# Changing a minibinder against gamma interferon inducible lysosomal thiol reductase

The target is gamma interferon inducible lysosomal thiol reductase from Polypedilum vanderplanki.

Target sequence: MFLKFSLIFFLTFLKISEGILKVDIFLESECKSSKQFLQEQIKPNYEQIKGDVLLTFVPFGKSHSITNTSGIFFECQHGHFECHNNIFLSCALNLITESDLRTQFMICAMDYSTPLNHCASEVGLKIREVHECAESNDGIELQLENEKKTTPIIEMSGHVPTIVFNEIYDKNDDEKAFMNFLEIVKEKI

Starting binder sequence: MKNYSVEEYAEHAKKMPGKPLKYLEKRLEELKFIIEVAEEKGNEENYKLFKKYYEVFLKVYEELKK

Co-folded model of the target and the binder:
């Protein structure tokens, strides 16, 4: 009896551990397709799948860092305002401890009409704290980590957004995710 | 890779899906806070840059309202 209970508990633990689908979403704050993915694929489907996925949002895209004698700076596909907004997103995501709230924040933040401050407030963040992070070395360090994660992925995909399942880039999975996220998630869980 | 100037980003903003006036309103509100924090932190480069964004976006916003 004890051995049978231990085996059942062990097998149940293995299924729980293997049942979470990791999804990395590489995006840019000012990218039309990144906003479209969040609004048309994540927003309408998230409540149905949230128990089966771990979503990670990486706001960096086709940006790159520049280091000179004055410090570290970023160049971003949609200009320096995108650089700032990417840092704001990363600061907010870092301050949010719950995965569900990070997803709710990103759905709001990638909306076309909702101010970023409102989105941060809706998930319980102190707006001043997020802006102070975005003006600080903490914001720069977050973006350097995002660059490290993003650059090799974008080199493979060539586009933004890029969707990666279980840390393995697959072109067909990425394309399916953009066109019908719910369908590809159901195939993988 | 494409890097937008302030003016190029303003043209990009006009083409955002949805209501371009609402998009610009959200950006103008956000820029007020960004400028305030940059000034308080003594970040002169960000202060000047985002003041320029604000001025250009406001001009585009007022033009679209006509």
């Amino acid at each position: 009896m004890f051995l049978k209970f231990s085996l059942i508990f062990f097998l149940t633990f293995l299924k729980i551990s293997e049942g979470i689908l990791k999804v990395d979403i590489f995006l840019e704050s000012e990218c039309k397709s990144s906003k479209q993915f969040l609004q048309e694929q994540i927003k309408p489907n998230y409540e149905q799948i949230k128990g089966d996925v771990l979503l990670t949002f990486v706001p960096f895209g086709k940006s790159h860092s520049i280091t000179n004698t004055s410090g570290i700076f970023f160049e971003c596909q949609h200009g320096h305002f995108e650089c700032h907004n990417n840092i704001f997103l990363s600061c907010a995501l870092n301050l949010i401890t719950e995965s569900d709230l990070r997803t709710q924040f990103m759905i709001c933040a990638m909306d076309y009409s909702t101010p970023l401050n409102h989105c941060a407030s809706e998930v319980g963040l102190k707006i001043r704290e997020v802006h102070e992070c975005a003006e600080s070395n903490d914001g720069i360090e977050l973006q350097l980590e995002n660059e490290k994660k993003t650059t090799p992925i974008i080199e493979m995909s060539g586009h933004v957004p890029t969707i990666v399942f279980n840390e393995i880039y697959d072109k067909n999975d990425d394309e399916k995710a953009f066109m019908n996220f719910l369908e590809i998630v159901k195939e993988k869980i | 890779m494409k890097n937008y100037s302030v003016e190029e980003y303003a043209e990009h903003a006009k083409k955002m899906p949805g209501k371009p006036l609402k998009y610009l309103e959200k950006r103008l509100e956000e820029l007020k806070f960004i400028i305030e924090v940059a000034e308080e932190k003594g970040n002169e480069e960000n202060y000047k840059l985002f003041k320029k964004y604000y001025e250009v976006f406001l001009k585009v916003y007022e033009e679209l309202k006509k």

Every structure and binding outcome here is a computed prediction, and none has been measured.

## Trial 1: P17→Y

P17→Y puts a tyrosine in the loop between the binder's first two helices, and predicted affinity falls relative to the starting design. The proline rests against target K32 and Y112. The tyrosine keeps Y112, trades K32 for K35 and hydrogen bonds to the backbone of target E30.

Nearby, however, binder H12 loses touch with target K32 and H78, and binder K15 loses its backbone hydrogen bond to K32. Replacing a rigid proline with a bulky aromatic may rearrange the loop at a cost the new contacts cannot repay. The starting design remains the template, the best design so far and the base for the next change.

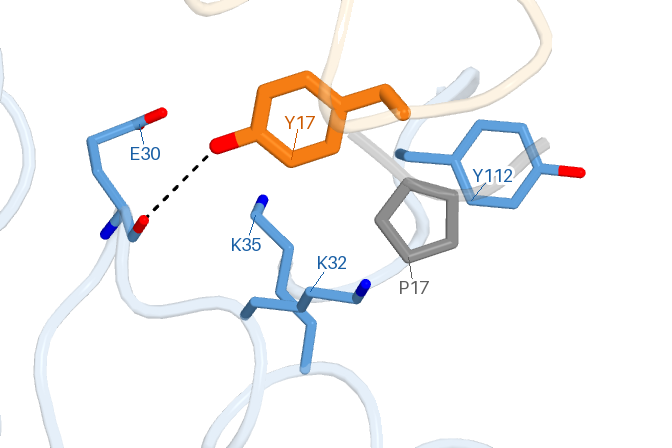
P17→Y, with the old side chain in gray, the new one in orange, and target E30, K32, K35 and Y112 in blue. Each close-up shows one of several predicted models, with close polar atoms joined by dashes; the description keeps to bonds found in a majority of the models.

## Trial 2: Y23→I

With Y23→I, in the binder's second helix, predicted affinity falls. Both side chains touch target Y112, but isoleucine has no hydroxyl to keep the tyrosine's hydrogen bond to target E30. Binder H12, K15 and M16 also lose their contacts with target K32.

New hydrogen bonds form elsewhere, while binder K26 comes close to the similarly charged target K35. Being hydrophobic seems insufficient at position 23, where tyrosine's reach and flat ring may matter. The template keeps Y23.

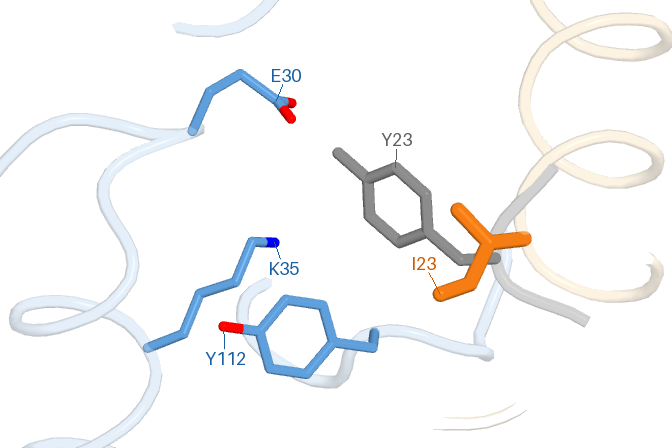
Y23→I beside target E30, K35 and Y112.

## Trial 3: H12→D

Predicted affinity rises when H12→D places an aspartate in the binder's first helix. The histidine hydrogen bonds to the backbone of target E30 and touches target K32 and H78, whereas the aspartate makes no lasting contact. Binder M1 also lets go of target K62 and S63, and binder Y9 of target H78.

These losses do not explain the gain. One possibility is that histidine fits awkwardly here, and a small acid is easier to accommodate near the positive target K32. The design with D12 becomes the template.

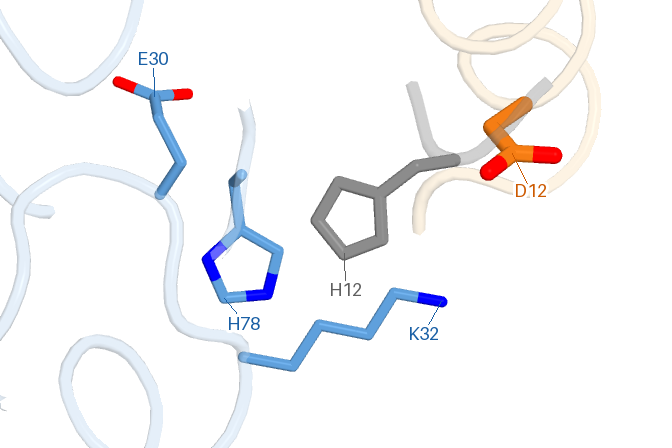
H12→D with target E30, K32 and H78.

## Trial 4: Y23→E

Y23→E brings a negative charge to the binder's second helix, and predicted affinity falls sharply. In this template, Y23 lies against target Y112 without its earlier hydrogen bond. Glutamate still reaches Y112, but binder K26 no longer does. Farther away, binder K41 loses target E132, and binder Y53 loses its hydrogen bond to the backbone of target F81.

A carboxylate is costly to shield from water and is probably a poor substitute for a ring beside Y112. The change is dropped.

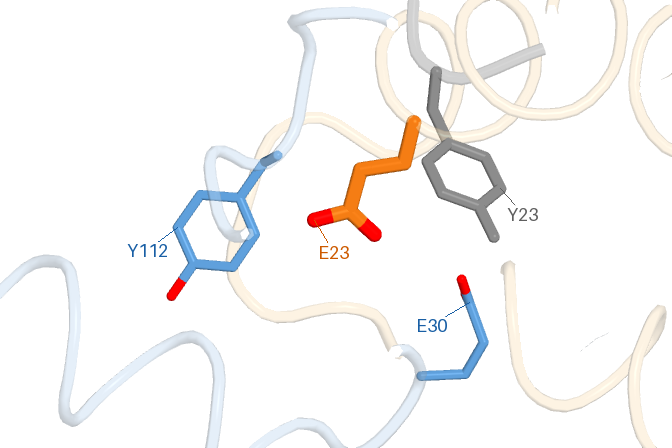
Y23→E next to target E30 and Y112.

## Trial 5: Y4→H

Y4→H, in the binder's opening loop, leaves predicted affinity about level. Histidine leans on target H78 as tyrosine does, and binder Y9 regains contact with that same residue, to no clear benefit. A smaller ring appears to serve equally well here. The template keeps Y4.

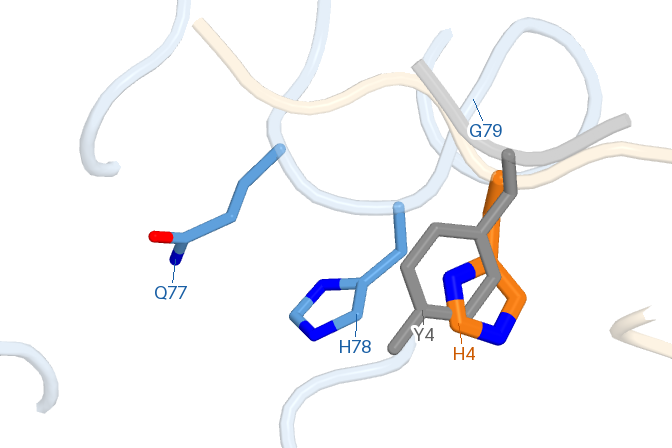
Y4→H alongside target Q77, H78 and G79.

## Trial 6: E45→M

Predicted affinity holds steady after E45→M in the binder's third helix. Glutamate only grazes target F73, while methionine settles against it. A flexible nonpolar chain is a natural partner for phenylalanine, but this contact may be too peripheral to matter. The change is not carried forward.

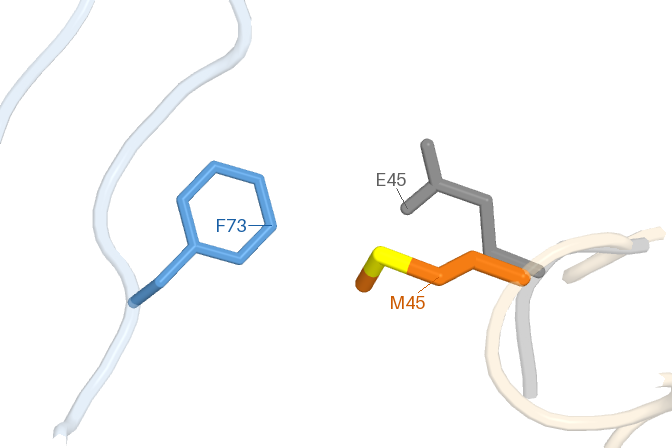
E45→M and target F73.

## Trial 7: Y4→F

Y4→F removes a hydroxyl from the binder's opening loop, with little effect on predicted affinity. Phenylalanine keeps the contact with target H78 and also meets target Q77. Since tyrosine, histidine and phenylalanine fare alike, the hydroxyl looks dispensable, though the need for a ring is untested. The template is unchanged.

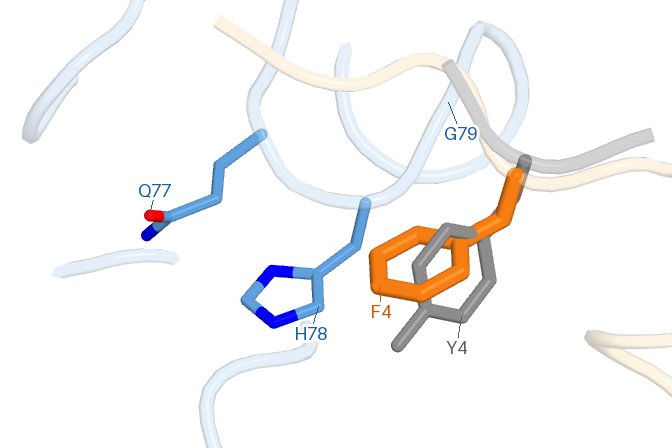
Y4→F with target Q77, H78 and G79.

## Trial 8: E8→Q

E8→Q neutralizes a charge on the binder's first helix, and predicted affinity rises. Neither side chain stays in contact with the target, so the effect is probably indirect. The neighboring binder Y9 gives up its hydrogen bond to target E30, forms one to the backbone of target H78 and nestles against that histidine. Binder M1 and P17 lose target H64 and Y112, respectively.

Y9 may be better seated this way, or removing an acid may ease long-range repulsion from target E30. Q8 joins D12 in the template.

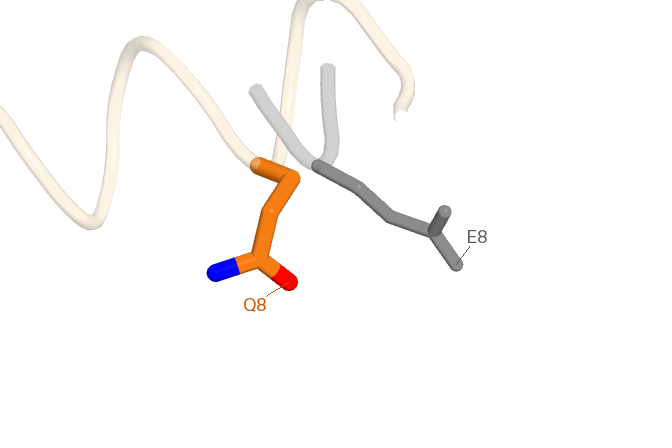
E8→Q, with no target residue near enough to draw.

## Trial 9: E40→Q

Making E40→Q in the binder's second helix barely moves predicted affinity. The glutamate's salt bridge with target R128 becomes a hydrogen bond from glutamine. Water competes strongly for charged groups, which may be why a neutral polar partner does about as well. E40 stays in the template.

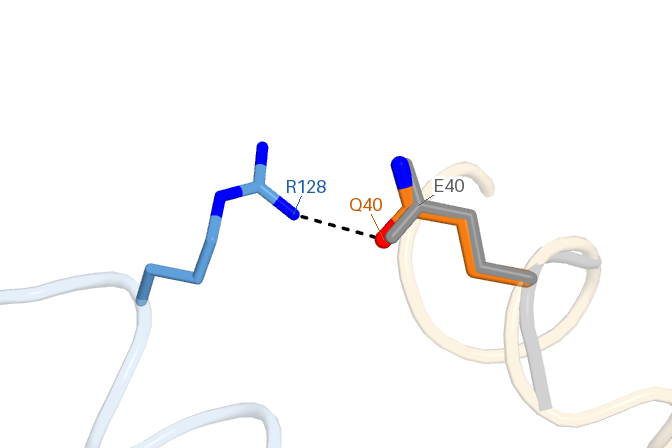
E40→Q beside target R128.

## Trial 10: V37→L

V37→L enlarges a side chain in the binder's second helix, and predicted affinity falls. Valine fits against H131, E132 and E135 on a target helix, but leucine touches only H131. Binder N43 loses its hydrogen bond to target E135, and binder Y9 switches its bond from target H78 back to target E30.

A new salt bridge between binder K41 and target E132 does not rescue the design. The likely reading is that leucine is too long for this spot and disturbs how the helices meet. The template retains V37.

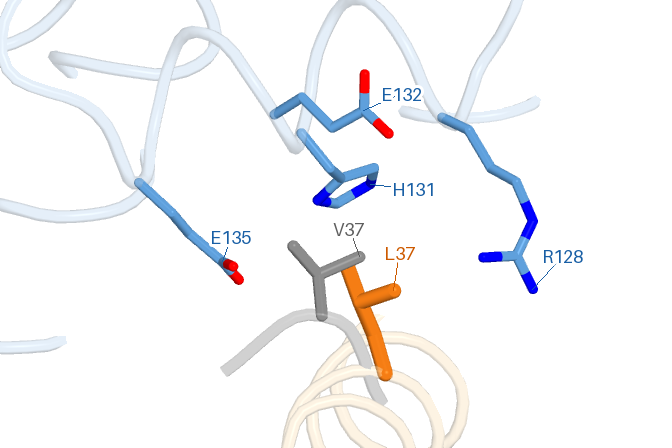
V37→L among target R128, H131, E132 and E135.

## Trial 11: Y23→E

Y23→E is now made in the template carrying Q8, and predicted affinity again falls steeply. The glutamate keeps the tyrosine's contact with target Y112 and forms a salt bridge with target K35, but it also sits near the negative target E30. Binder K26 loses target Y112, the binder's own E30 loses target P115, and binder Y9 loses its bond to the target H78 backbone.

Repulsion may contribute here. Both glutamate trials, however, remove the ring and separate K26 from Y112, suggesting that disrupted packing is the common problem. Y23 stays.

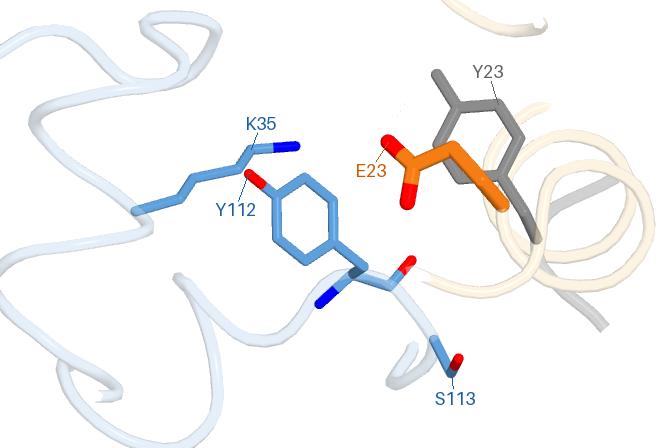
Y23→E with target K35, Y112 and S113.

## Trial 12: K15→R

Predicted affinity is essentially unchanged by K15→R, at the end of the binder's first helix. Neither lysine nor arginine holds a contact with the target in this template, and the charge is preserved, so the interface probably sees little difference. The template keeps K15.

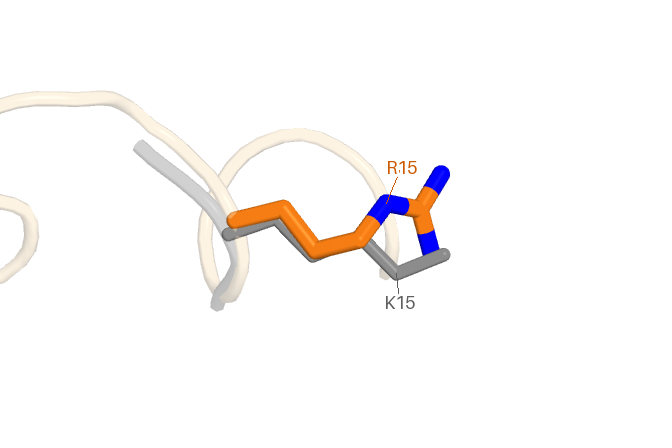
K15→R, with no target residue close enough to show.

## Trial 13: F33→V

F33→V shrinks a side chain in the binder's second helix, and predicted affinity stays about the same. Phenylalanine spans target N117, I127 and H131, while valine reaches only H131. The ring's wider footprint apparently adds little overall, a reminder that visible contacts need not be valuable ones. F33 remains in the template.

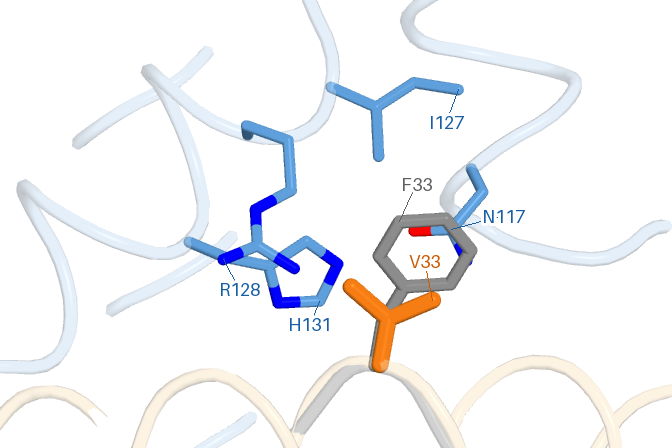
F33→V near target N117, I127, R128 and H131.

## Trial 14: E29→R

E29→R reverses a charge in the binder's second helix and brings a large fall in predicted affinity. Glutamate lies against target P115, whereas arginine finds no stable partner on the target. Binder K26 also loses target Y112, binder E30 loses target P115, and binder N43 no longer presses against target E135.

E29 sits about one helical turn from K26, so a positive charge here might repel that lysine and loosen the helix's fit along the target loop. The change is discarded.

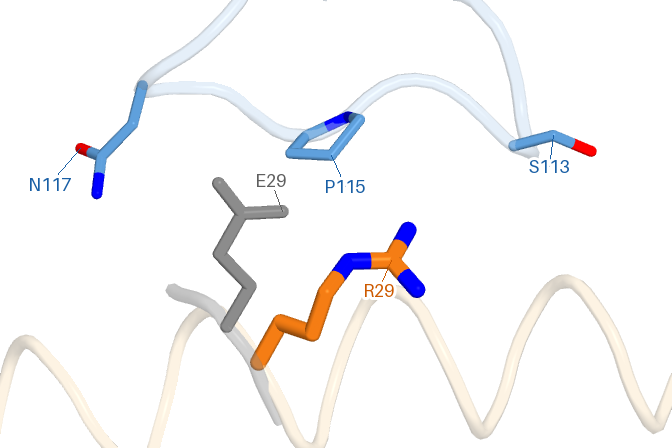
E29→R beside target S113, P115 and N117.

## Trial 15: V56→T

With V56→T in the binder's third helix, predicted affinity shows no clear shift. Threonine is a polar residue of much the same shape as valine, and neither makes a persistent contact with the target, which fits the neutral result. The template keeps V56.

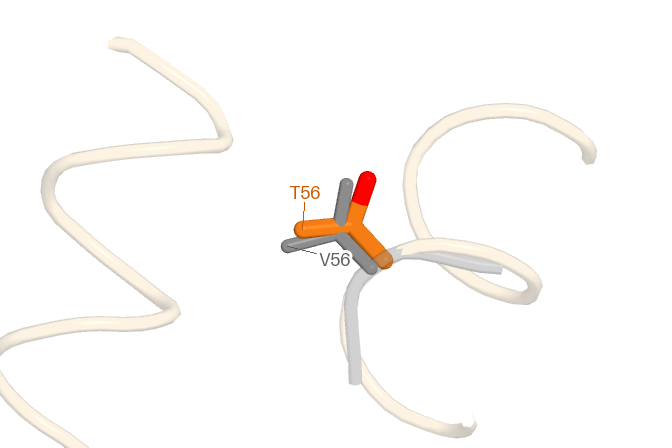
V56→T, with no target residue within drawing range.

## The final design

The best design carries E8→Q + H12→D. Its predicted affinity is far above that of the start, and its interface is modelled with confidence.

Final binder sequence: MKNYSVEQYAEDAKKMPGKPLKYLEKRLEELKFIIEVAEEKGNEENYKLFKKYYEVFLKVYEELKK

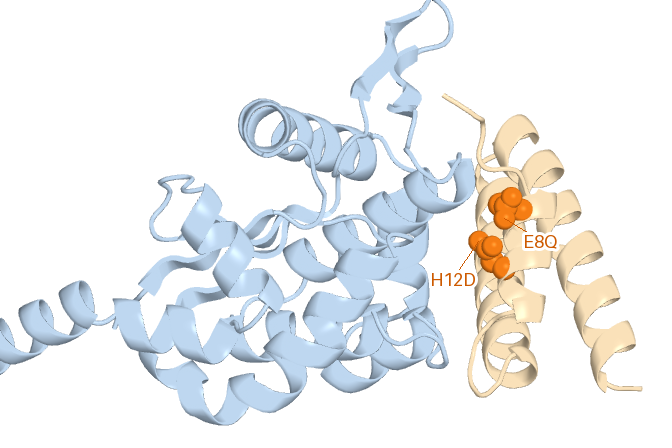
The whole final complex, with the target in pale blue, the binder in pale orange and the side chains of E8→Q + H12→D as orange spheres.

## What this target wants from a binder

The predictions favor a binder whose second helix lies closely along the target from Y112 to L116, using binder Y23, K26, E29 and E30. They prefer tyrosine at position 23 to isoleucine and especially to glutamate, and strongly prefer glutamate at 29 to arginine. Farther along, a compact valine at 37 suits the target helix bearing H131, E132 and E135, while binder N43 and N46 offer hydrogen bonds to E135.

In the model, the nonpolar and aromatic binder residues L31, I34, L49, F50 and Y53 cover the target patch of H80, F81 and H84, and binder R27 pairs with target E30. These positions are untested, so their importance is inferred from contacts alone.

On the binder's first helix, the predictions favor neutral glutamine at 8 and aspartate at 12, neither in steady contact with the target, with Y9 against target H78. Binder positions 4, 15, 33, 40, 45 and 56 tolerate the changes tried. The things to avoid, by these predictions, are tyrosine in place of the loop proline at 17, loss of the ring at 23, arginine at 29 and extra bulk at 37.